Q: How can a small protein grip a helical surface where greasy side chains lie right beside charged ones, many of them glutamates? That is the problem at this site on FliS, a flagellar secretion chaperone from Clostridia.

The target sequence is: MQNPYEKYRQQSVMTMTQGDMISLLYSELGDRLGKGLICLENKDYEGCNTAFKKAQEILTHLTATLDRKYEVADKLAALYDFFKYQIIQSNIRKEAGPVEEILPMIKELQEVFVQADKQVRIENSVG

The starting minibinder is: MKLGRILEAFIAFLRAIAPYLSPRQRRLLRRMKRRLESGEIDPDEPMTDESLQRIMRLVWKDE

Folding the sequences together gives this model.
Amino acid sequence: MQNPYEKYRQQSVMTMTQGDMISLLYSELGDRLGKGLICLENKDYEGCNTAFKKAQEILTHLTATLDRKYEVADKLAALYDFFKYQIIQSNIRKEAGPVEEILPMIKELQEVFVQADKQVRIENSVG
Amino acid sequence: MKLGRILEAFIAFLRAIAPYLSPRQRRLLRRMKRRLESGEIDPDEPMTDESLQRIMRLVWKDE
Repeated sequence: MQNPYEKYRQQSVMTMTQGDMISLLYSELGDRLGKGLICLENKDYEGCNTAFKKAQEILTHLTATLDRKYEVADKLAALYDFFKYQIIQSNIRKEAGPVEEILPMIKELQEVFVQADKQVRIENSVG
Repeated sequence: MKLGRILEAFIAFLRAIAPYLSPRQRRLLRRMKRRLESGEIDPDEPMTDESLQRIMRLVWKDE
């Protein structure tokens, strides 16, 4: 369970204890989407289906990590729903387009969480 | 699903976490806002492959 005192001391983007986990999930998400796109290019539809379904699971986990008392969480939830929709469309149609179009957004979000996690690590290491 | 609403959610998120944005991301955020304000992106435009592709080029073509 989350520590209520840590929530009072944090800015609102994410808890300190979640930063590493969120960054790893984003990295895995990018990897699975990339693998699925390679599979599509090679007409390996079984491989694509496996990779994209894993990407959908990762987005479900990311949604579950959201602390909904923060206003920013509603924005992320909407984006995660959109990403899942695009992955499903790409898989159903066996077309790269829907996934390729969301990759820039996903990369921007990943960079944000990497920077947020780096800031938390700096603060925790100041002795 | 309305394409502009997704972009507005993305902008709102980036604004909420502005201290963590790189200079490149701040320029990107300003570009997205300008495209919505200018009308080049219609927030009520239906999401299709063509409209999404156009919006992504309009926002990310210099990145």

A: It has to cover the nonpolar patches while leaving the charges either partnered or in water. Every structure and outcome here comes from a computer prediction, not from a measurement. Each mutant is compared with the incumbent, the best design so far. The binder has 63 residues, so any higher residue number belongs to the target.

Q: The binder's Trp60, in helix 3, lies against the target's Pro104, Met105 and Glu108 and hydrogen-bonds to that glutamate. Is binding enhanced by W60K?

A: No, it is predicted to be diminished. The mutant cannot be placed reliably on the target, so its contacts are unknown. Losing the broad indole ring is a plausible cause.

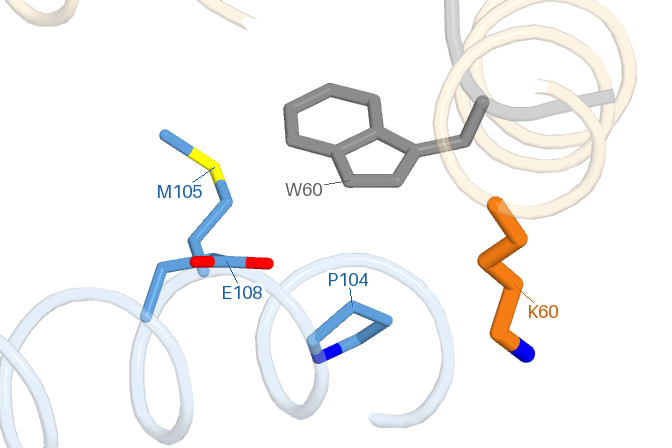
W60K, with the old side chain in gray, the new one in orange and the target's Pro104, Met105 and Glu108 in blue. Only one of the repeated predictions is pictured each time, with dashes for its possible hydrogen bonds; some don't hold up in repeat predictions, and the text doesn't count them.

Q: Ile17, in the binder's helix 1, touches Val112. Would I17F bind better or worse than the incumbent?

A: Far better, by the prediction. Phe17 keeps Val112 and also reaches Ala116, so the larger ring probably fills nonpolar space that isoleucine leaves open. This mutant becomes the incumbent.

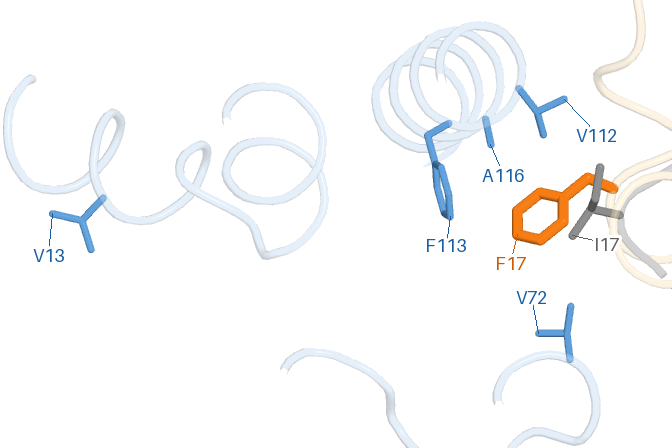
I17F beside the target's Val72, Val112, Phe113 and Ala116.

Q: On the same helix, Phe10 sits among Leu79, Met105, Glu108 and Leu109. What is the expected affinity change for F10Y?

A: A large predicted decrease. Tyr10 hydrogen-bonds to the backbone of Met105 but no longer touches Glu108, and the binder's Trp60 loses its hydrogen bond to that glutamate. Accommodating a hydroxyl in this mostly greasy pocket seems to cost more than the new bond repays.

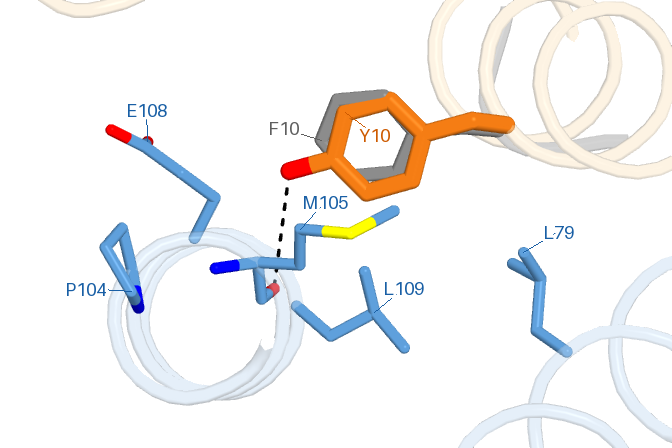
F10Y among the target's Leu79, Met105, Glu108 and Leu109.

Q: Suppose W60R replaces the indole that covers Pro104, Met105 and Glu108. What happens to binding?

A: Modelled binding decreases. Arg60 keeps Pro104 and forms a salt bridge with Glu101, while the binder's Met56 gains Phe82 and its Val59 gains Pro104. Yet position 60 gives up Met105 and Glu108. Together with the lysine result, this suggests that a positive charge cannot replace the ring.

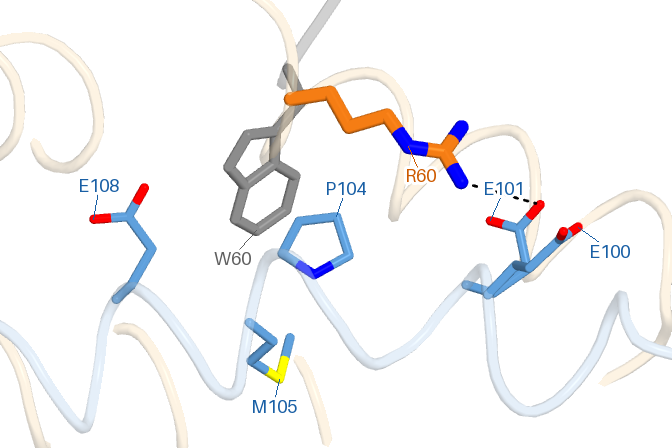
W60R near the target's Glu101, Pro104, Met105 and Glu108.

Q: Arg35, in the binder's helix 2, makes no lasting contact with the target. Should I expect R35K to leave binding intact, or change it?

A: Expect a change for the better. Lys35 has no consistent partner on the target either, so the contacts do not explain the gain. R35K joins I17F in the incumbent.

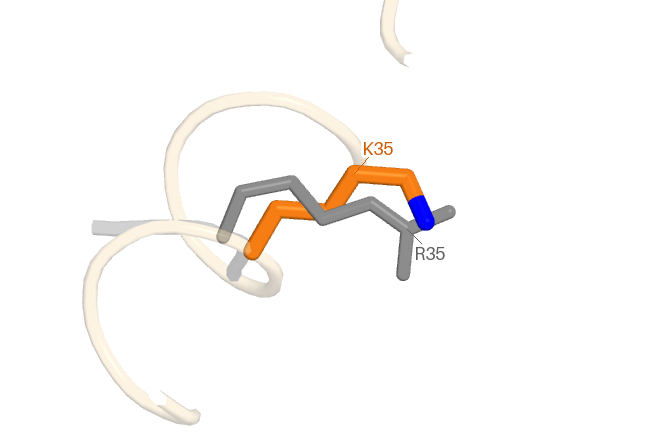
R35K, with no target residue near enough to be drawn.

Q: Phe13, in helix 1, nestles among Val72, Leu76, Leu109, Val112 and Phe113. Does F13L confer improved recognition of the target?

A: No, predicted recognition worsens. Leu13 touches Val72, Lys75, Leu76 and Leu79 but misses Leu109, Val112 and Phe113. Elsewhere, the binder's Met1 loses Phe82 and Ala16 loses Val72, while Gln53 gains a hydrogen bond to Glu101 and Asp49 nears that same acid. Leucine is apparently too short to span both sides of the groove.

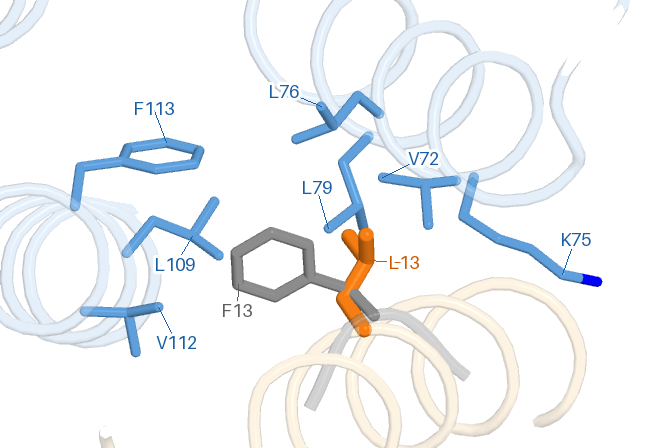
F13L with the target's Val72, Leu76, Leu79, Leu109, Val112 and Phe113.

Q: Gln25, in helix 2, hydrogen-bonds to both the backbone and the side chain of Glu108. Is binding enhanced by Q25K?

A: No, it is greatly diminished in the prediction. Lys25 forms salt bridges with Glu108 and Glu111 and rests against Val112, but the backbone hydrogen bond is gone. The geometry of the amide probably matters more here than opposite charge.

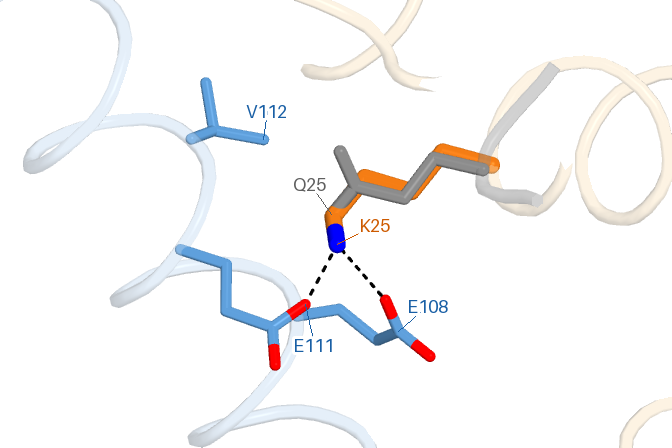
Q25K beside the target's Glu108, Glu111 and Val112.

Q: Gln53, in helix 3, leans on Glu101. Would Q53R bind better or worse than the incumbent?

A: Neither; it is computed to be about the same. Arg53 touches Glu101 without forming a salt bridge, which may be why the charge adds nothing. The incumbent keeps Gln53.

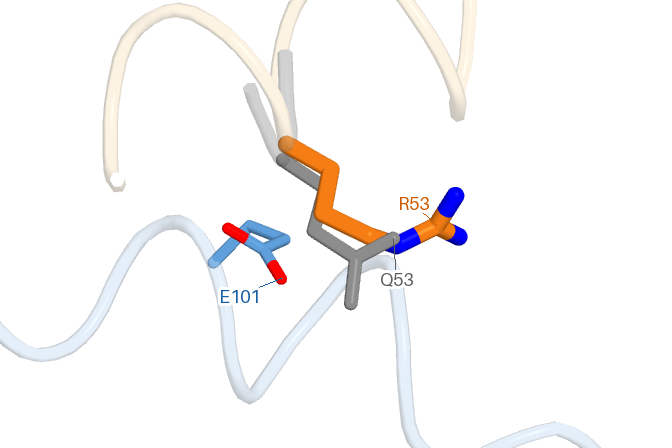
Q53R next to the target's Glu101.

Q: Asp49, also in helix 3, has a salt bridge with Arg93 but sits near the like charge of Glu95. What affinity change is expected for D49P?

A: A decrease is expected. Pro49 only grazes Arg93 and Glu101, and the binder's Gln53 loses contact with Glu101. Giving up the salt bridge likely outweighs any relief from repulsion, and proline may also disturb the local backbone.

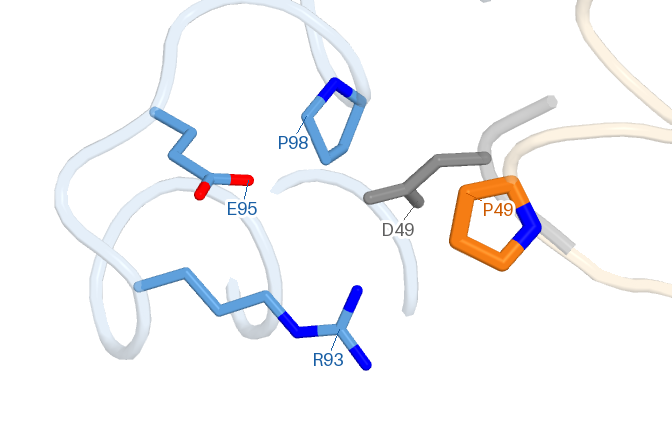
D49P near the target's Arg93, Glu95 and Pro98.

Q: Met47, in a binder loop, lies against Phe82 and Tyr85. If I introduce M47V, what happens to binding?

A: Predicted binding increases. Val47 touches only Phe82, but the binder's Gln53 gains a hydrogen bond to Glu101, and Asp49 now meets that glutamate despite their like charges. The shorter side chain may let helix 3 settle closer. The incumbent now carries I17F+R35K+M47V.

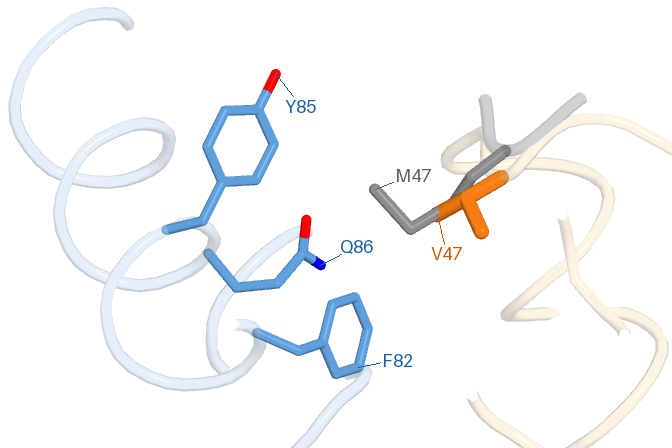
M47V beside the target's Phe82, Tyr85 and Gln86.

Q: In this incumbent, Phe10 still contacts Leu79, Met105, Glu108 and Leu109. Should I expect F10Y to leave binding intact here, or change it?

A: Expect a change, much for the worse. Tyr10 again bonds to the Met105 backbone and loses Glu108. The binder's Ile6 also loses Met105, and its Ser22 and Gln25 both lose Glu111. The hydroxyl appears to unsettle neighboring contacts in either background.

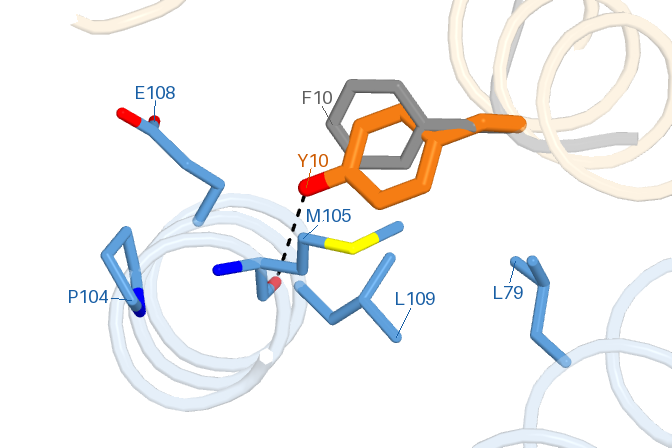
F10Y with the target's Leu79, Pro104, Met105, Glu108 and Leu109.

Q: Asp49 now pairs with Arg93 while lying close to both Glu95 and Glu101. Does D49P improve recognition in this setting?

A: No, modelled recognition worsens. Pro49 again makes only glancing contact with Arg93 and Glu101. Even with another acid nearby, aspartate seems worth keeping for its salt bridge.

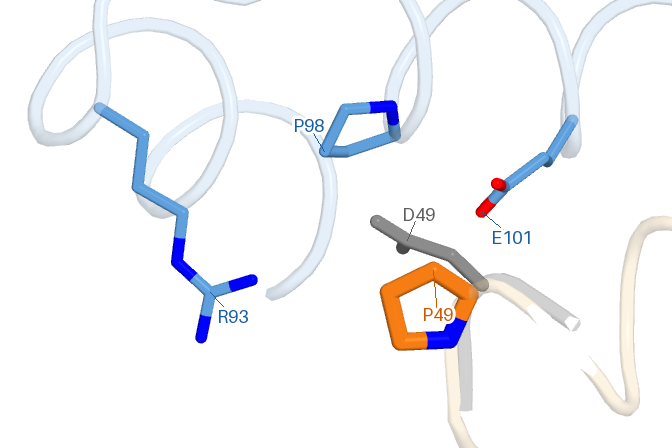
D49P near the target's Arg93, Pro98 and Glu101.

Q: Gln25 holds its hydrogen bonds to Glu108 and also touches Glu111. Is binding enhanced by Q25F?

A: No, it is predicted to fall sharply. Phe25 spreads over Glu108, Glu111, Val112 and Gln115, and the binder's Leu21 and Ser22 pick up contacts around Gln115. However, Ser22 and Arg24 lose their polar links to Glu111, and Tyr20 loses Gln115. As with lysine, new contacts apparently cannot make up for the amide's hydrogen bonds.

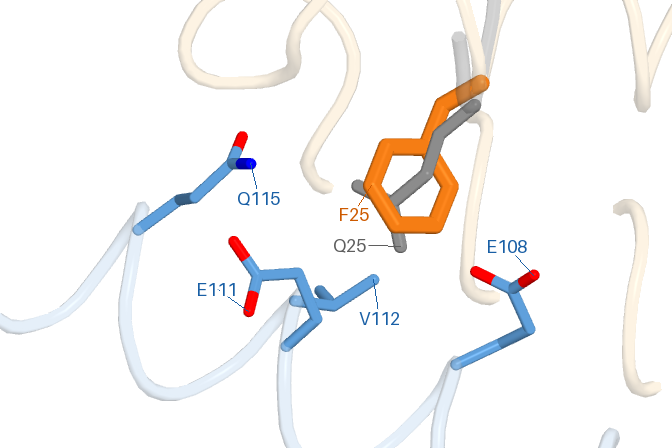
Q25F among the target's Glu108, Glu111, Val112 and Gln115.

Q: Ile6, in helix 1, fits against Phe82 and Met105. Would I6F bind better or worse than the incumbent?

A: Far worse, in the prediction. Phe6 keeps both partners and adds Leu79, so the contacts alone do not explain the drop. A rigid ring may crowd a space suited to isoleucine.

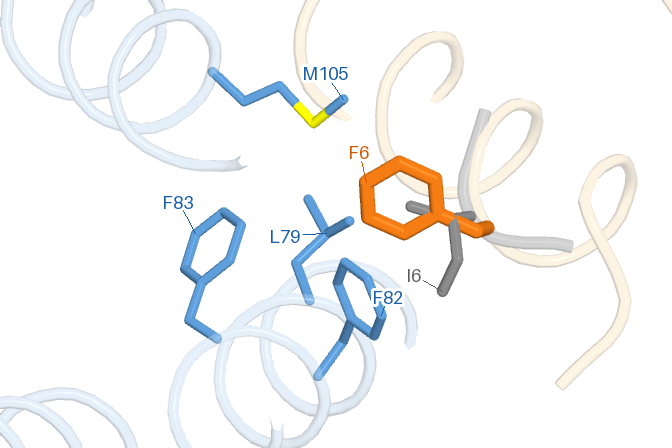
I6F beside the target's Leu79, Phe82, Phe83 and Met105.

Q: What is the expected affinity change for I6W, at that same spot against Phe82 and Met105?

A: A predicted decrease. Trp6 touches the same residues as isoleucine. The penalty is milder than for the smaller phenylalanine, which points to shape more than sheer bulk.

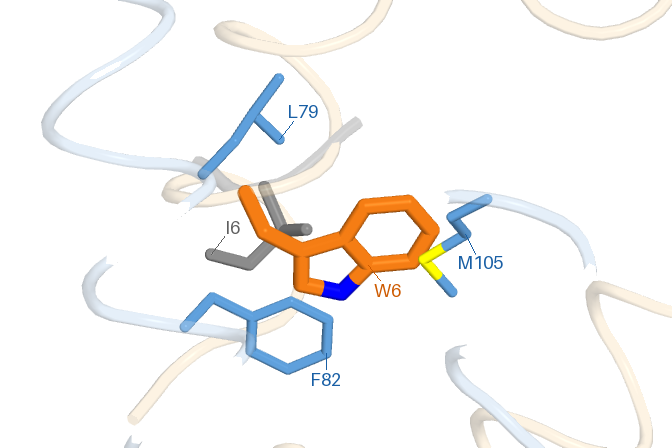
I6W with the target's Leu79, Phe82 and Met105.

Q: The binder's Phe17 now rests on Val72, Val112 and Phe113. Suppose I introduce F17Y. What happens to binding?

A: Computed binding stays put. Tyr17 keeps the same partners, suggesting that the ring does the work and there is room for a hydroxyl. The incumbent retains Phe17.

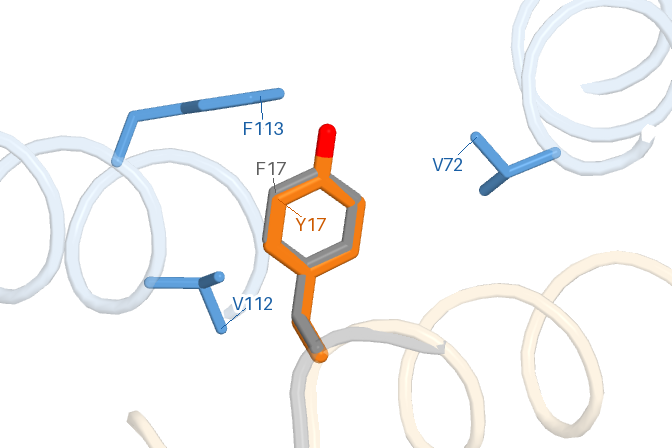
F17Y among the target's Val72, Val112 and Phe113.

Q: Ala9, in helix 1, touches Lys75 and Leu79. Should I expect A9S to leave binding intact, or change it?

A: Expect it to stay intact. Ser9 meets the same residues and is probably small enough to fit the same space. With nothing gained, Ala9 stays.

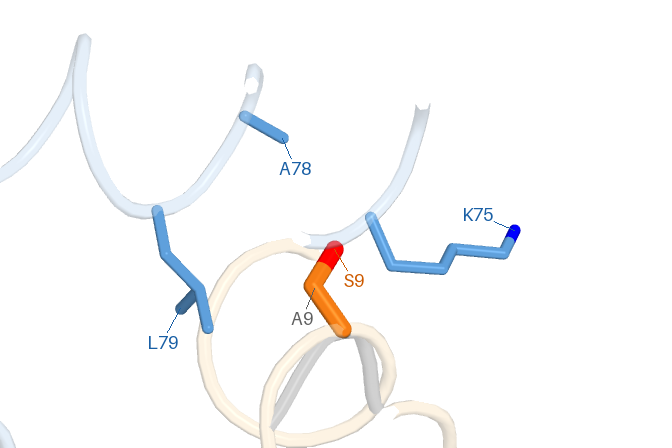
A9S near the target's Lys75, Ala78 and Leu79.

Q: Leu28, in helix 2, just brushes Glu108. Does L28E confer improved recognition?

A: No, predicted recognition is much worse. Glu28 puts a negative charge beside Glu108, while the binder's Ile6 loses Met105 and its Ser22 and Gln25 lose Glu111. Repulsion likely disrupts the polar network around these glutamates.

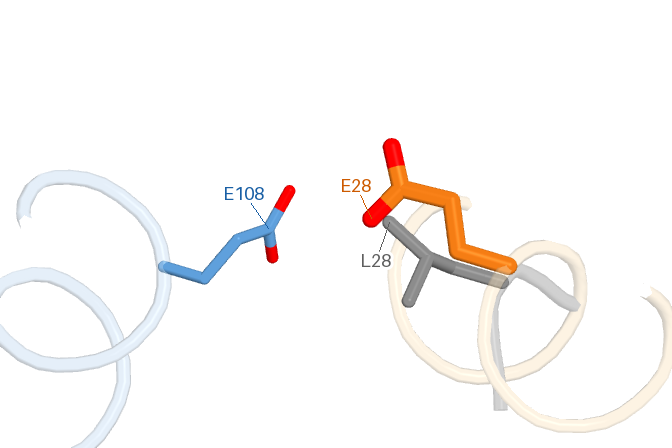
L28E next to the target's Glu108.

Q: Leu14, in helix 1, makes only faint contact with Val112. Is binding enhanced by L14V?

A: No, modelled binding is diminished. Val14 merely skims Leu109 and Val112, so the contacts offer little explanation. Valine is less suited to helices than leucine and may support the binder's own fold less well.

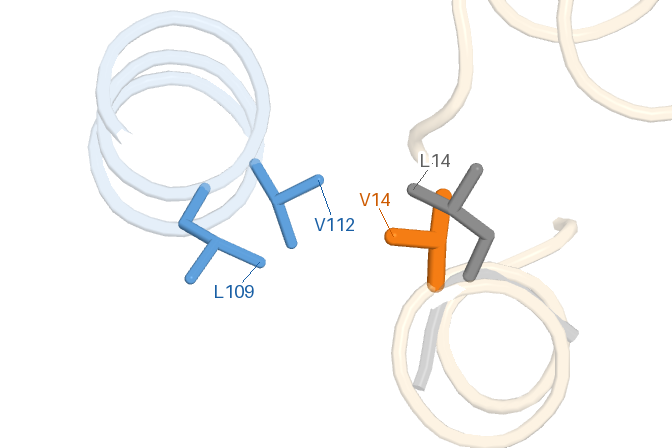
L14V near the target's Leu109 and Val112.

Q: Which design ranks best overall?

A: The one carrying I17F+R35K+M47V. It is predicted to bind far better than the start, and its interface is modelled with confidence.

Its sequence is: MKLGRILEAFIAFLRAFAPYLSPRQRRLLRRMKRKLESGEIDPDEPVTDESLQRIMRLVWKDE

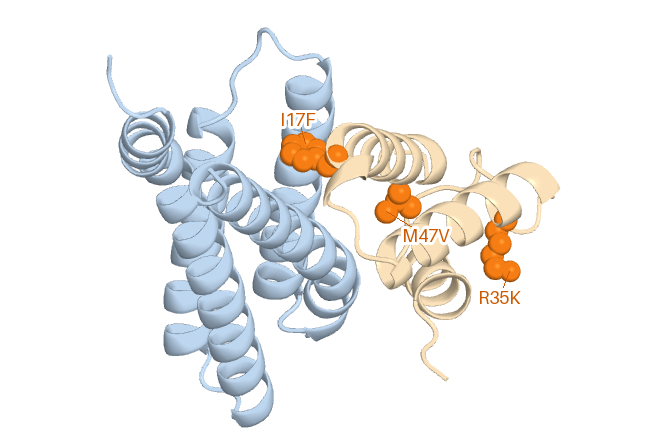
The whole final complex, with the target pale blue, the binder pale orange and the side chains that differ from the start as orange spheres.

Q: What does this target want from a binder?

A: The predictions favor a nonpolar face on helix 1 with closely matched shapes. That means isoleucine over an aromatic ring at position 6, phenylalanine without a hydroxyl at 10, phenylalanine at 13 to span the groove, and phenylalanine or tyrosine at 17 against Val112. Alanine and serine serve equally at 9.

Around that face, they favor specific polar partners: Gln25 hydrogen-bonding to the target's Glu108, Trp60 bonding to the same glutamate while covering Pro104 and Met105, and Asp49 pairing with Arg93. They also prefer Val47 beside Phe82, as well as Lys35 and Leu14, although contacts do not account for those last two.

They disfavor an acid at position 28, proline at 49, and trading the amide at 25 or the indole at 60 for a positive charge. Acidic as this site is, none of the mutations that add a basic residue improves predicted binding.